A site that mixes oily and acidic surfaces sets a binder two tasks: it must shield nonpolar side chains from water while leaving nearby carboxylates solvated or paired. The target here, a thioredoxin-like protein, offers such a site, a largely hydrophobic helical face bordered by acidic loops. The binder is a nanobody.

Target sequence: MNSLLELNTTIRQKQDVIVMVTQDECAKCEILKSVIPLFEAEGDITKPVYVINLDDKDVDREKAVKLFDIMSTPVLIGYKDGELAKKFEDQVTPKNLMELDLL

Starting nanobody: QVQLQESGGGLVQPGGSLRLSCAASGFTIGDFLMSWVRQAPGEGREWVSYIWPGSDETYYARSVKGRFTIARDNVKNTLYLLMDSLKSDDTAVYYCARFAPDLKKRTVPIHWGQGTQVTVSS

Here is the predicted structure of the unmutated complex.
């Protein structure tokens, strides 16, 4: 399944989601991904989190970079009512993830 | 070699306080996501607190928020957990944990200390 296609379908259905854009060789990406299940278990994150790795075989890197305006990773993006509502892209931390969940 | 050595556990009455220490060697503690994790008898491990590398942002499980404080001393290369207002539900072995990303495998192995027992009992 193309993860960008699945994500686009969810956004067009106006489901509120969080998108994390990552890439290979990104220590901050791996650390941030590793804490997501812990925050979910605590109820601190309730929206679906889609992880899009720019280096995955089934991800069109150039399309994803253009679509999300990627300059570095990780990037966190919150969609509200089918629209991009907020984006965090420098020195991203779990606090930003929880802020997106509250949108 | 990476080592984590916890200390400071013990027996305490409800309402009491303890300070746990985790002396780290073989790495610089401020460069890594560090955590306290606890395990009560017959239970799985439960995360307690994190301190984020570089930014000193701290995170707490709901069950301990407002009562516990995670802190890092980069000079002593030591992680702390200051525990106040202890309850019987806080009884557990407390582990210091280091998140050590393996970028090739896209995993984050966790290095654990030996644990220190905290017992809260009337």
């Amino acid at each position: 399944m193309n993860s960008l296609l699945e994500l686009n379908t969810t956004i067009r259905q106006k489901q509120d989601v969080i998108v994390m854009v990552t890439q290979d060789e990104c220590a901050k990406c791996e650390i941030l991904k590793s804490v997501i299940p812990l925050f979910e278990a605590e109820g601190d994150i309730t929206k679906p989190v889609y992880v899009i790795n720019l280096d995955d075989k089934d991800v069109d890197r150039e399309k994803a970079v253009k679509l999300f305006d990627i300059m570095s990773t990780p990037v966190l993006i919150g969609y509200k009512d089918g629209e991009l509502a907020k984006k965090f892209e420098d020195q991203v931390t779990p606090k930003n993830l929880m802020e997106l969940d509250l949108l | 070699q990476v080592q984590l050595q916890e200390s400071g556990g013990g027996l305490v009455q409800p309402g009491g306080s303890l300070r746990l220490s985790c002396a780290a060697s073989g790495f610089t503690i401020g460069d890594f996501l560090m955590s306290w994790v606890r395990q009560a008898p017959g239970e799985g491990r439960e995360w307690v607190s994190y301190i984020w590398p570089g930014s000193d942002e701290t995170y707490y499980a709901r069950s301990v928020k407002g009562r516990f404080t995670i802190a890092r001393d980069n000079v002593k290369n030591t992680l702390y957990l200051l525990m106040d207002s202890l309850k019987s539900d806080d009884t557990a072995v407390y582990y210091c944990a280091r998140f050590a990303p393996d970028l090739k495998k896209r995993t984050v192995p966790i290095h654990w200390g030996q644990g220190t027992q905290v017992t809260v009992s009337s």

All structures, and all gains or losses in binding, are computed rather than measured. Numbering runs sequentially along each chain and follows no antibody scheme. Each variant is made from the best design so far, called the template.

## Variant 1

Leucine stands in place of Arg106 and isoleucine in place of Val108, both in the binder's CDR3 loop. The arginine forms salt bridges with target Asp24 and Asp56, and the valine touches target Glu30 and Ser34. The model suggests that these changes leave affinity far lower. No reliable complex emerges, plausibly because leucine cannot pair with the aspartates.

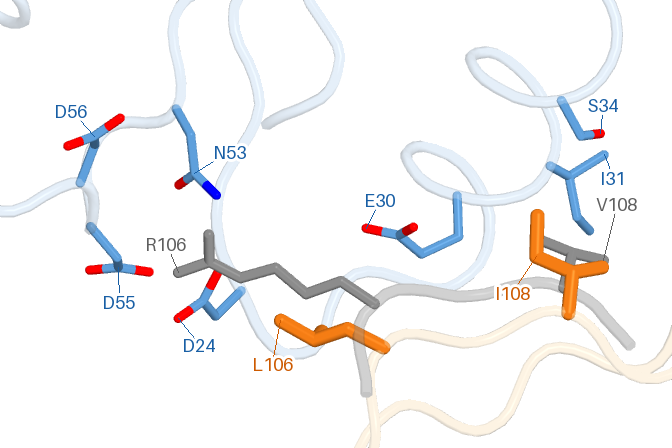
Leucine in place of Arg106 and isoleucine in place of Val108 (old side chains gray, new orange), with target Asp24, Glu30 and Asp56 (blue). Dashes in these pictures mark polar contacts in a single prediction; some don't hold up in repeat predictions, and the text doesn't count them.

## Variant 2

This variant has phenylalanine in place of Leu33 in CDR1, with histidine in place of Phe99 and arginine in place of Leu103 in CDR3. The originals respectively touch target Ile31, graze Ser34, and meet Glu25 and Ala27. Predicted binding is much looser than the template's. The binder finds no convincing position; larger side chains may fit poorly where the leucines sit.

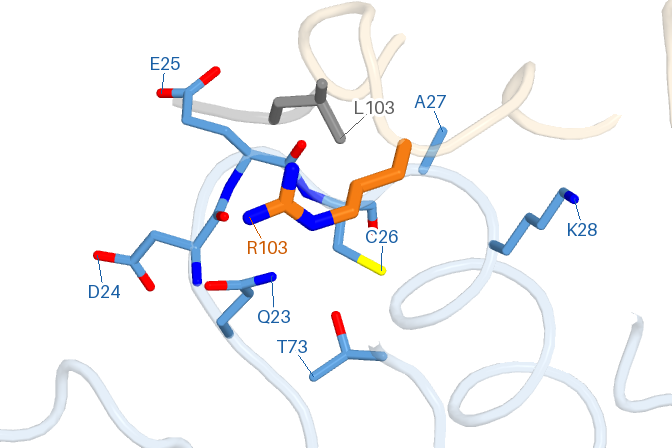
Arginine in place of Leu103, overlaid on the template's pose near target Glu25 and Ala27.

## Variant 3

The binder is altered by tryptophan in place of Tyr59 in CDR2 and glycine in place of Thr107 in CDR3. The tyrosine lies against target Phe39, Pro94, Lys95 and Met98, while the threonine grazes Glu30. The modelled grip tightens, and this becomes the template.

Trp59 covers target Leu38, Phe39 and Glu42 and hydrogen-bonds to Asp44, while the Gly107 backbone bonds to target Glu30. Either could help: an indole suits the boundary between oily and acidic surfaces, and glycine lets a backbone approach closely.

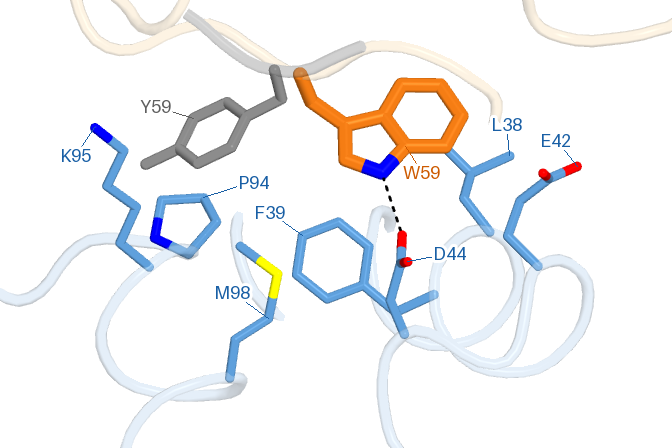
Tryptophan in place of Tyr59, with target Leu38, Phe39 and Asp44.

## Variant 4

CDR2 receives aspartate in place of Tyr50 and proline in place of Trp52. Together the original rings cover target Ile31, Leu32, Val35, Leu38, Phe39, Thr93 and Pro94. Once these changes are in the sequence, affinity is expected to be far lower. No dependable pose remains, probably because the hydrophobic face loses its cover.

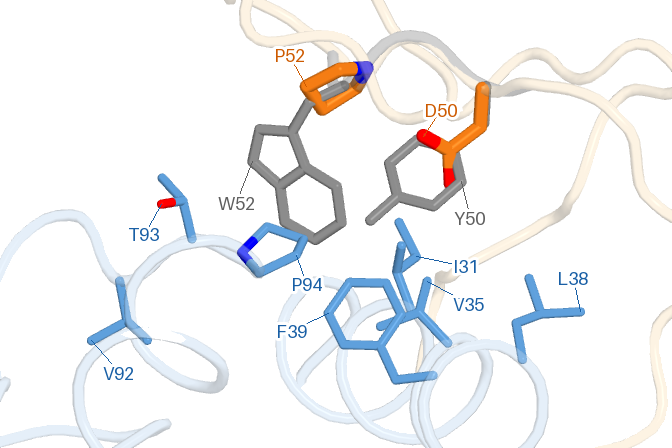
Aspartate in place of Tyr50 and proline in place of Trp52, overlaid on the template's pose near target Leu38 and Pro94.

## Variant 5

The changes are tyrosine in place of Trp59, tyrosine in place of Phe99 and lysine in place of Arg106. The old residues engage, respectively, the target's Leu38 to Asp44 stretch, Ser34, and Asp24 with Asp56. Judged against the template, predicted binding is diminished. Tyr59 gives up target Asp44, Tyr99 has no steady partner, and Lys106 pairs only with target Asp24. Any of these losses could contribute.

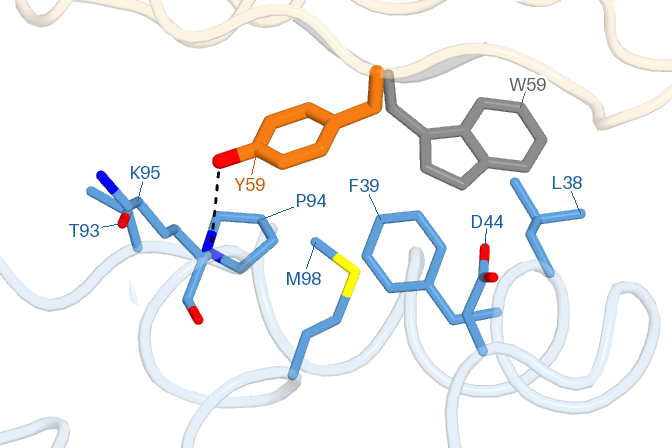
Tyrosine in place of Trp59, with target Phe39, Asp44 and Pro94.

## Variant 6

CDR3 takes proline in place of Lys104, isoleucine in place of Val108 and threonine in place of Pro109. Only the valine consistently touches the target, at Glu30. The model suggests higher affinity, and all three changes enter the template.

Pro104 meets target Glu25, Ile108 stays on target Glu30, and Thr109 makes no lasting contact. Binder Leu103 and Arg106 also reach target Cys26 and Asn53 respectively, so the loop may sit better as a whole.

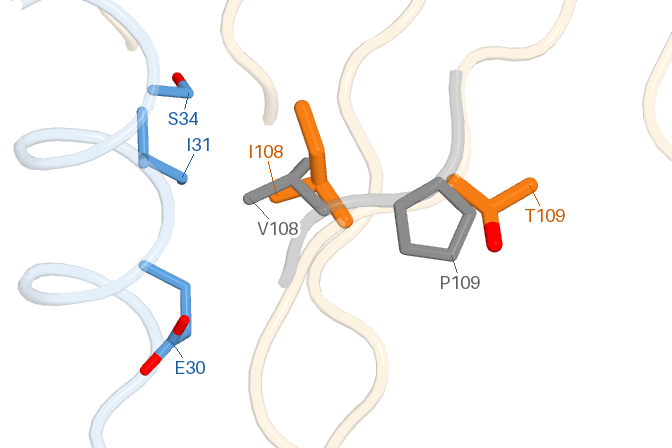
Isoleucine in place of Val108 and threonine in place of Pro109, with target Glu30 and Ser34.

## Variant 7

Isoleucine appears in place of Leu33, which touches target Ile31, and valine in place of Leu103, which spans target Glu25 to Ala27. The binder is predicted to be much looser than the template. Ile33 keeps its partner, but Val103 loses target Cys26 and binder Pro104 leaves target Glu25. Branching near the backbone may disturb the fit, though these small losses hardly explain so large a drop.

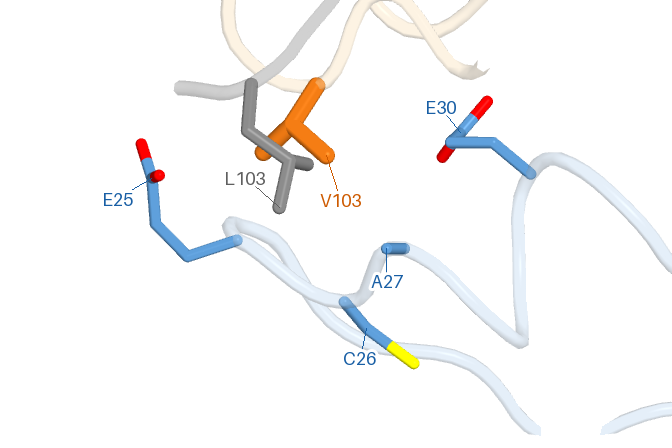
Valine in place of Leu103, with target Glu25, Cys26 and Ala27.

## Variant 8

The binder is altered by tyrosine in place of Trp59, which engages target Leu38, Phe39, Glu42 and Asp44, and lysine in place of Pro104, which touches target Glu25. Its computed grip loosens. Tyr59 keeps target Phe39 but trades the rest for Pro94, Met98 and the Lys95 backbone, while Lys104 finds no steady partner. The shared result with variant 5 suggests a preference for tryptophan.

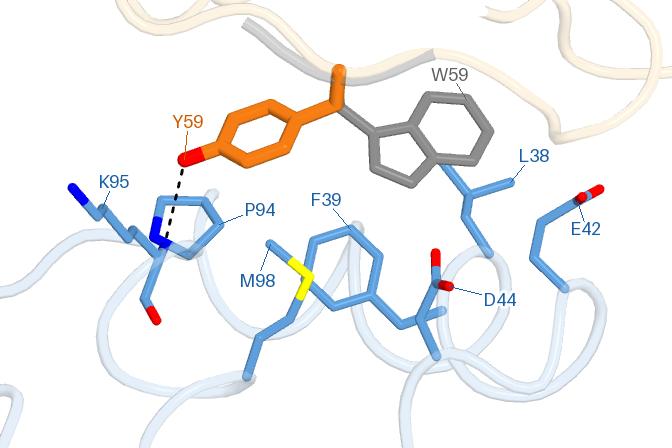
Tyrosine in place of Trp59, with target Glu42, Asp44 and Lys95.

## Variant 9

Tryptophan goes in place of Leu33, beside target Ile31, and tyrosine in place of Glu57, a CDR2 residue hydrogen-bonded to target Thr93 and the Lys95 backbone. With both present, expected affinity is far lower. Trp33 adds contacts with target Ser34 and Val35, and Tyr57 rests on target Pro94 and Lys95 without either bond. The added bulk apparently cannot compensate, and may displace neighbours.

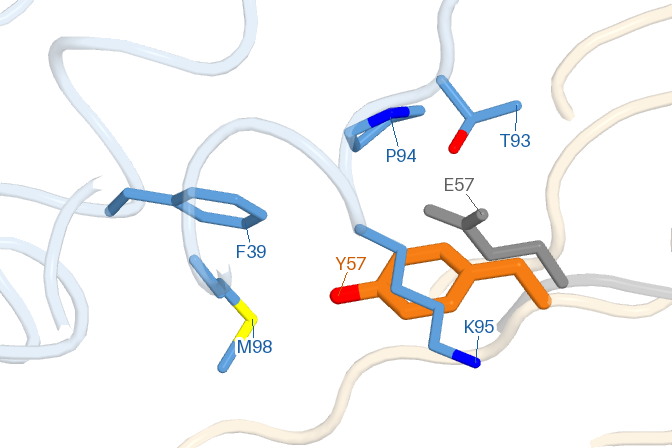
Tyrosine in place of Glu57, with target Thr93, Pro94 and Lys95.

## Variant 10

Lysine stands in place of Pro104 and valine in place of Ile108, residues that touch target Glu25 and Glu30 respectively. Judged against the template, predicted binding is about the same, and the template is kept. Lys104 has no stable contact, and Val108 meets target Ile31 and Ser34. Only Thr109 remains from variant 6's changes, hinting at an indirect benefit that contacts do not explain.

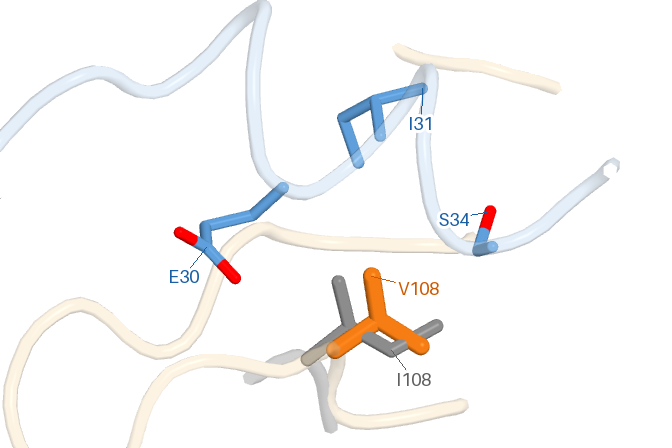
Valine in place of Ile108, with target Glu30, Ile31 and Ser34.

## Variant 11

CDR3 carries glutamine in place of Pro101, which touches target Ala27 and Ile31, and tyrosine in place of Leu103, which spans target Glu25 to Ala27. The model suggests lower affinity. Gln101 hydrogen-bonds to the backbone of target Ala27 but leaves Ile31, and Tyr103 makes no steady contact. Lost nonpolar packing seems to outweigh the new bond.

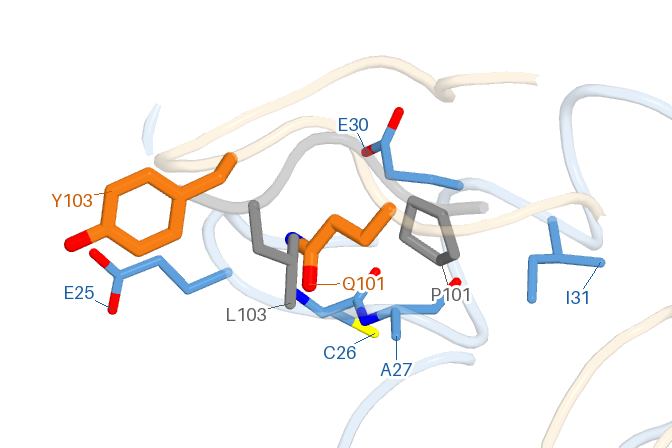
Glutamine in place of Pro101 and tyrosine in place of Leu103, with target Glu25, Ala27 and Ile31.

## Variant 12

This variant has isoleucine in place of Trp52, glutamine in place of Glu57 and leucine in place of Phe99. On the target, the tryptophan covers Ile31, Leu32, Thr93 and Pro94, the glutamate bonds to Thr93 and Lys95, and the phenylalanine touches Ser34. Predicted binding is far looser. The complex is too uncertain to inspect, but losing the broad indole is a plausible cause.

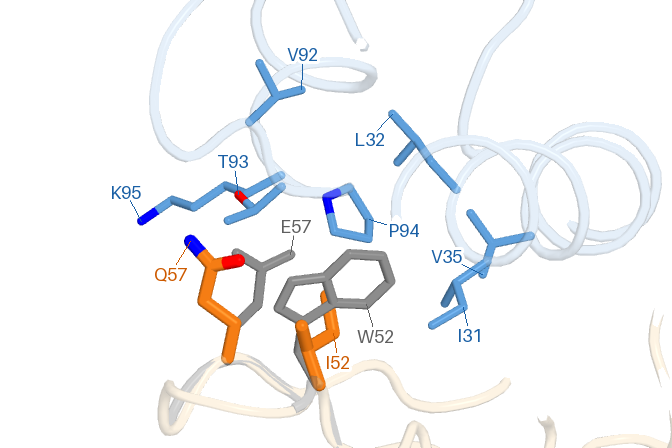
Isoleucine in place of Trp52 and glutamine in place of Glu57, overlaid on the template's pose near target Ile31 and Thr93.

## Variant 13

The binder is altered by serine in place of Phe99, which touches target Ser34, and tyrosine in place of Ile108, which touches target Glu30. Its modelled grip tightens, and the pair is carried forward. Tyr108 now lies on target Ser34, while Ser99 only brushes target Ile31. Removing one ring may make room for the other, though neither change is tested alone.

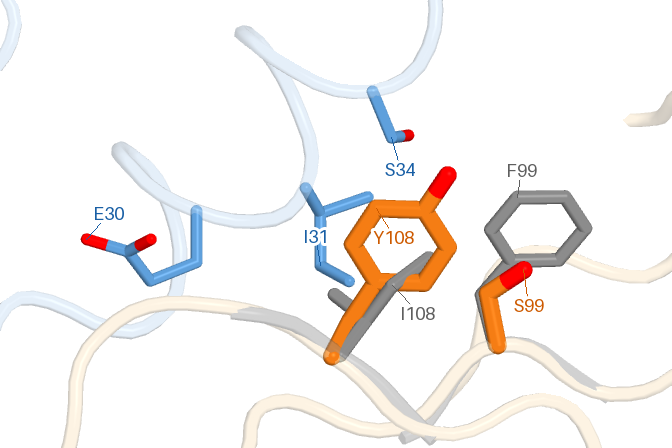
Tyrosine in place of Ile108 and serine in place of Phe99, with target Ile31 and Ser34.

## Variant 14

Histidine goes in place of Gly107, whose backbone bonds to target Glu30, and serine in place of Tyr108, which covers target Ser34. Once both are in the sequence, predicted affinity falls sharply. Neither new residue holds a contact. Histidine may prevent the backbone's close approach, and serine is probably too short to reach.

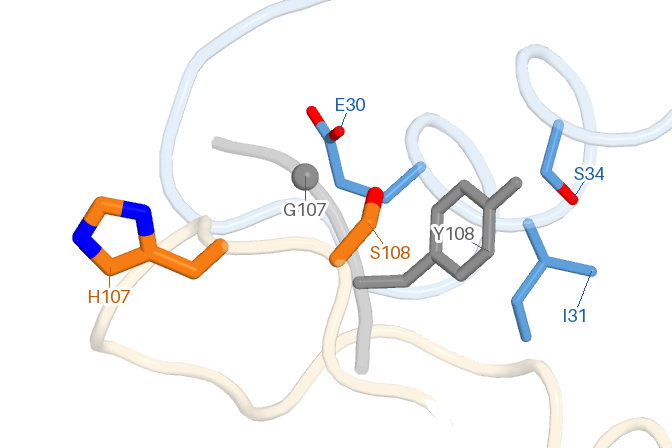
Serine in place of Tyr108 and histidine in place of Gly107, with target Glu30 and Ser34.

## Variant 15

Leucine stands in place of Trp52, which covers the target patch around Ile31 and Pro94, and glutamine in place of Tyr108, beside target Ser34. Judged against the template, computed binding is greatly diminished. No trustworthy pose results, as with every replacement of Trp52 so far, which suggests that its large ring matters.

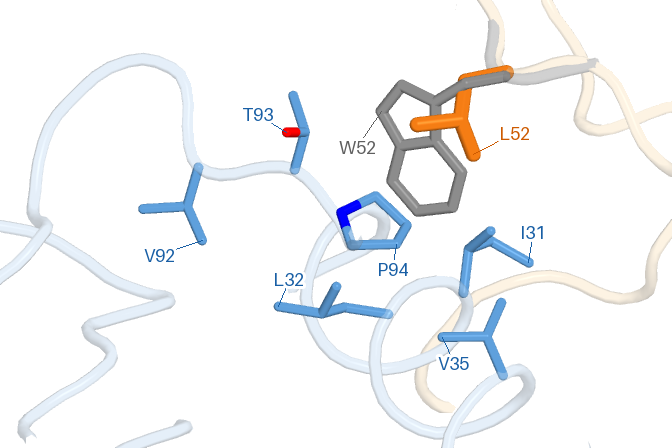
Leucine in place of Trp52, overlaid on the template's pose near target Ile31, Leu32 and Pro94.

## Variant 16

The changes are isoleucine in place of Leu33, glycine in place of Pro104 and serine in place of Arg106. The leucine meets target Ile31, the proline Glu25, and the arginine Asp24, Asn53 and Asp56. The model suggests far lower affinity. It cannot place the binder reliably; as in variant 1, lost salt bridges are a likely contributor.

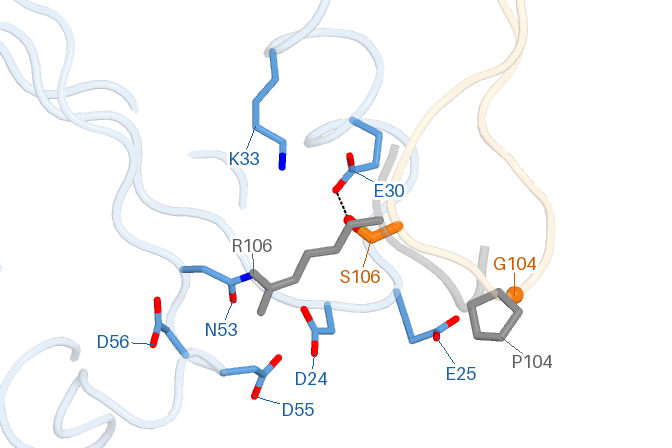
Serine in place of Arg106 and glycine in place of Pro104, overlaid on the template's pose near target Asp24, Glu25 and Asp56.

## Variant 17

CDR3 takes isoleucine in place of Leu103, glutamate in place of Pro104 and phenylalanine in place of Tyr108. The leucine touches target Glu25 and Ala27, the proline Glu25, and the tyrosine Ser34. The binder is predicted to be looser than the template. Ile103 and Phe108 keep those partners, whereas Glu104 does not. Repulsion from the acidic target loop is a possible cause.

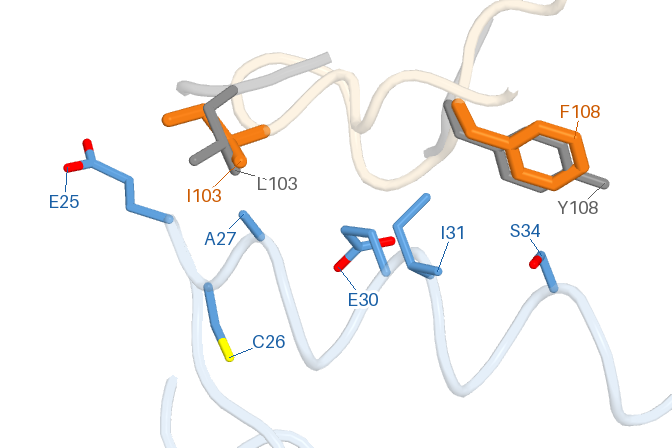
Isoleucine in place of Leu103 and phenylalanine in place of Tyr108, with target Glu25, Ala27 and Ser34.

## What the predictions favor

Variant 13 is the best design overall, with predicted binding far better than that of the starting nanobody.

Final sequence: QVQLQESGGGLVQPGGSLRLSCAASGFTIGDFLMSWVRQAPGEGREWVSYIWPGSDETWYARSVKGRFTIARDNVKNTLYLLMDSLKSDDTAVYYCARSAPDLPKRGYTIHWGQGTQVTVSS

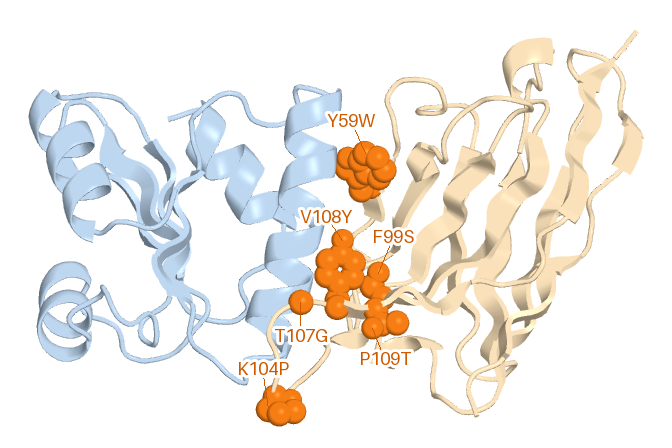
The final complex, with the target pale blue, the binder pale orange and side chains that differ from the start as orange spheres.

The predictions favor aromatic cover for the target's hydrophobic face, supplied by binder Tyr50, Trp52 and Trp59 alongside framework Trp47. Around it they favor matched polar groups: binder Glu57 for target Thr93 and the Lys95 backbone, Arg106 for target Asp24 and Asp56, and the unvaried Arg62 for target Glu42 and Asp44. Binder Leu33, Pro101 and Leu103 provide compact nonpolar packing, Gly107 offers its backbone to target Glu30, and Tyr108 does well alongside a small residue at binder position 99.

Changes to avoid include shrinking the CDR2 rings, replacing Arg106, reshaping the two leucines and, more tentatively, adding negative charge near the acidic loop. Every variant combines changes, so each preference for a single residue remains an inference.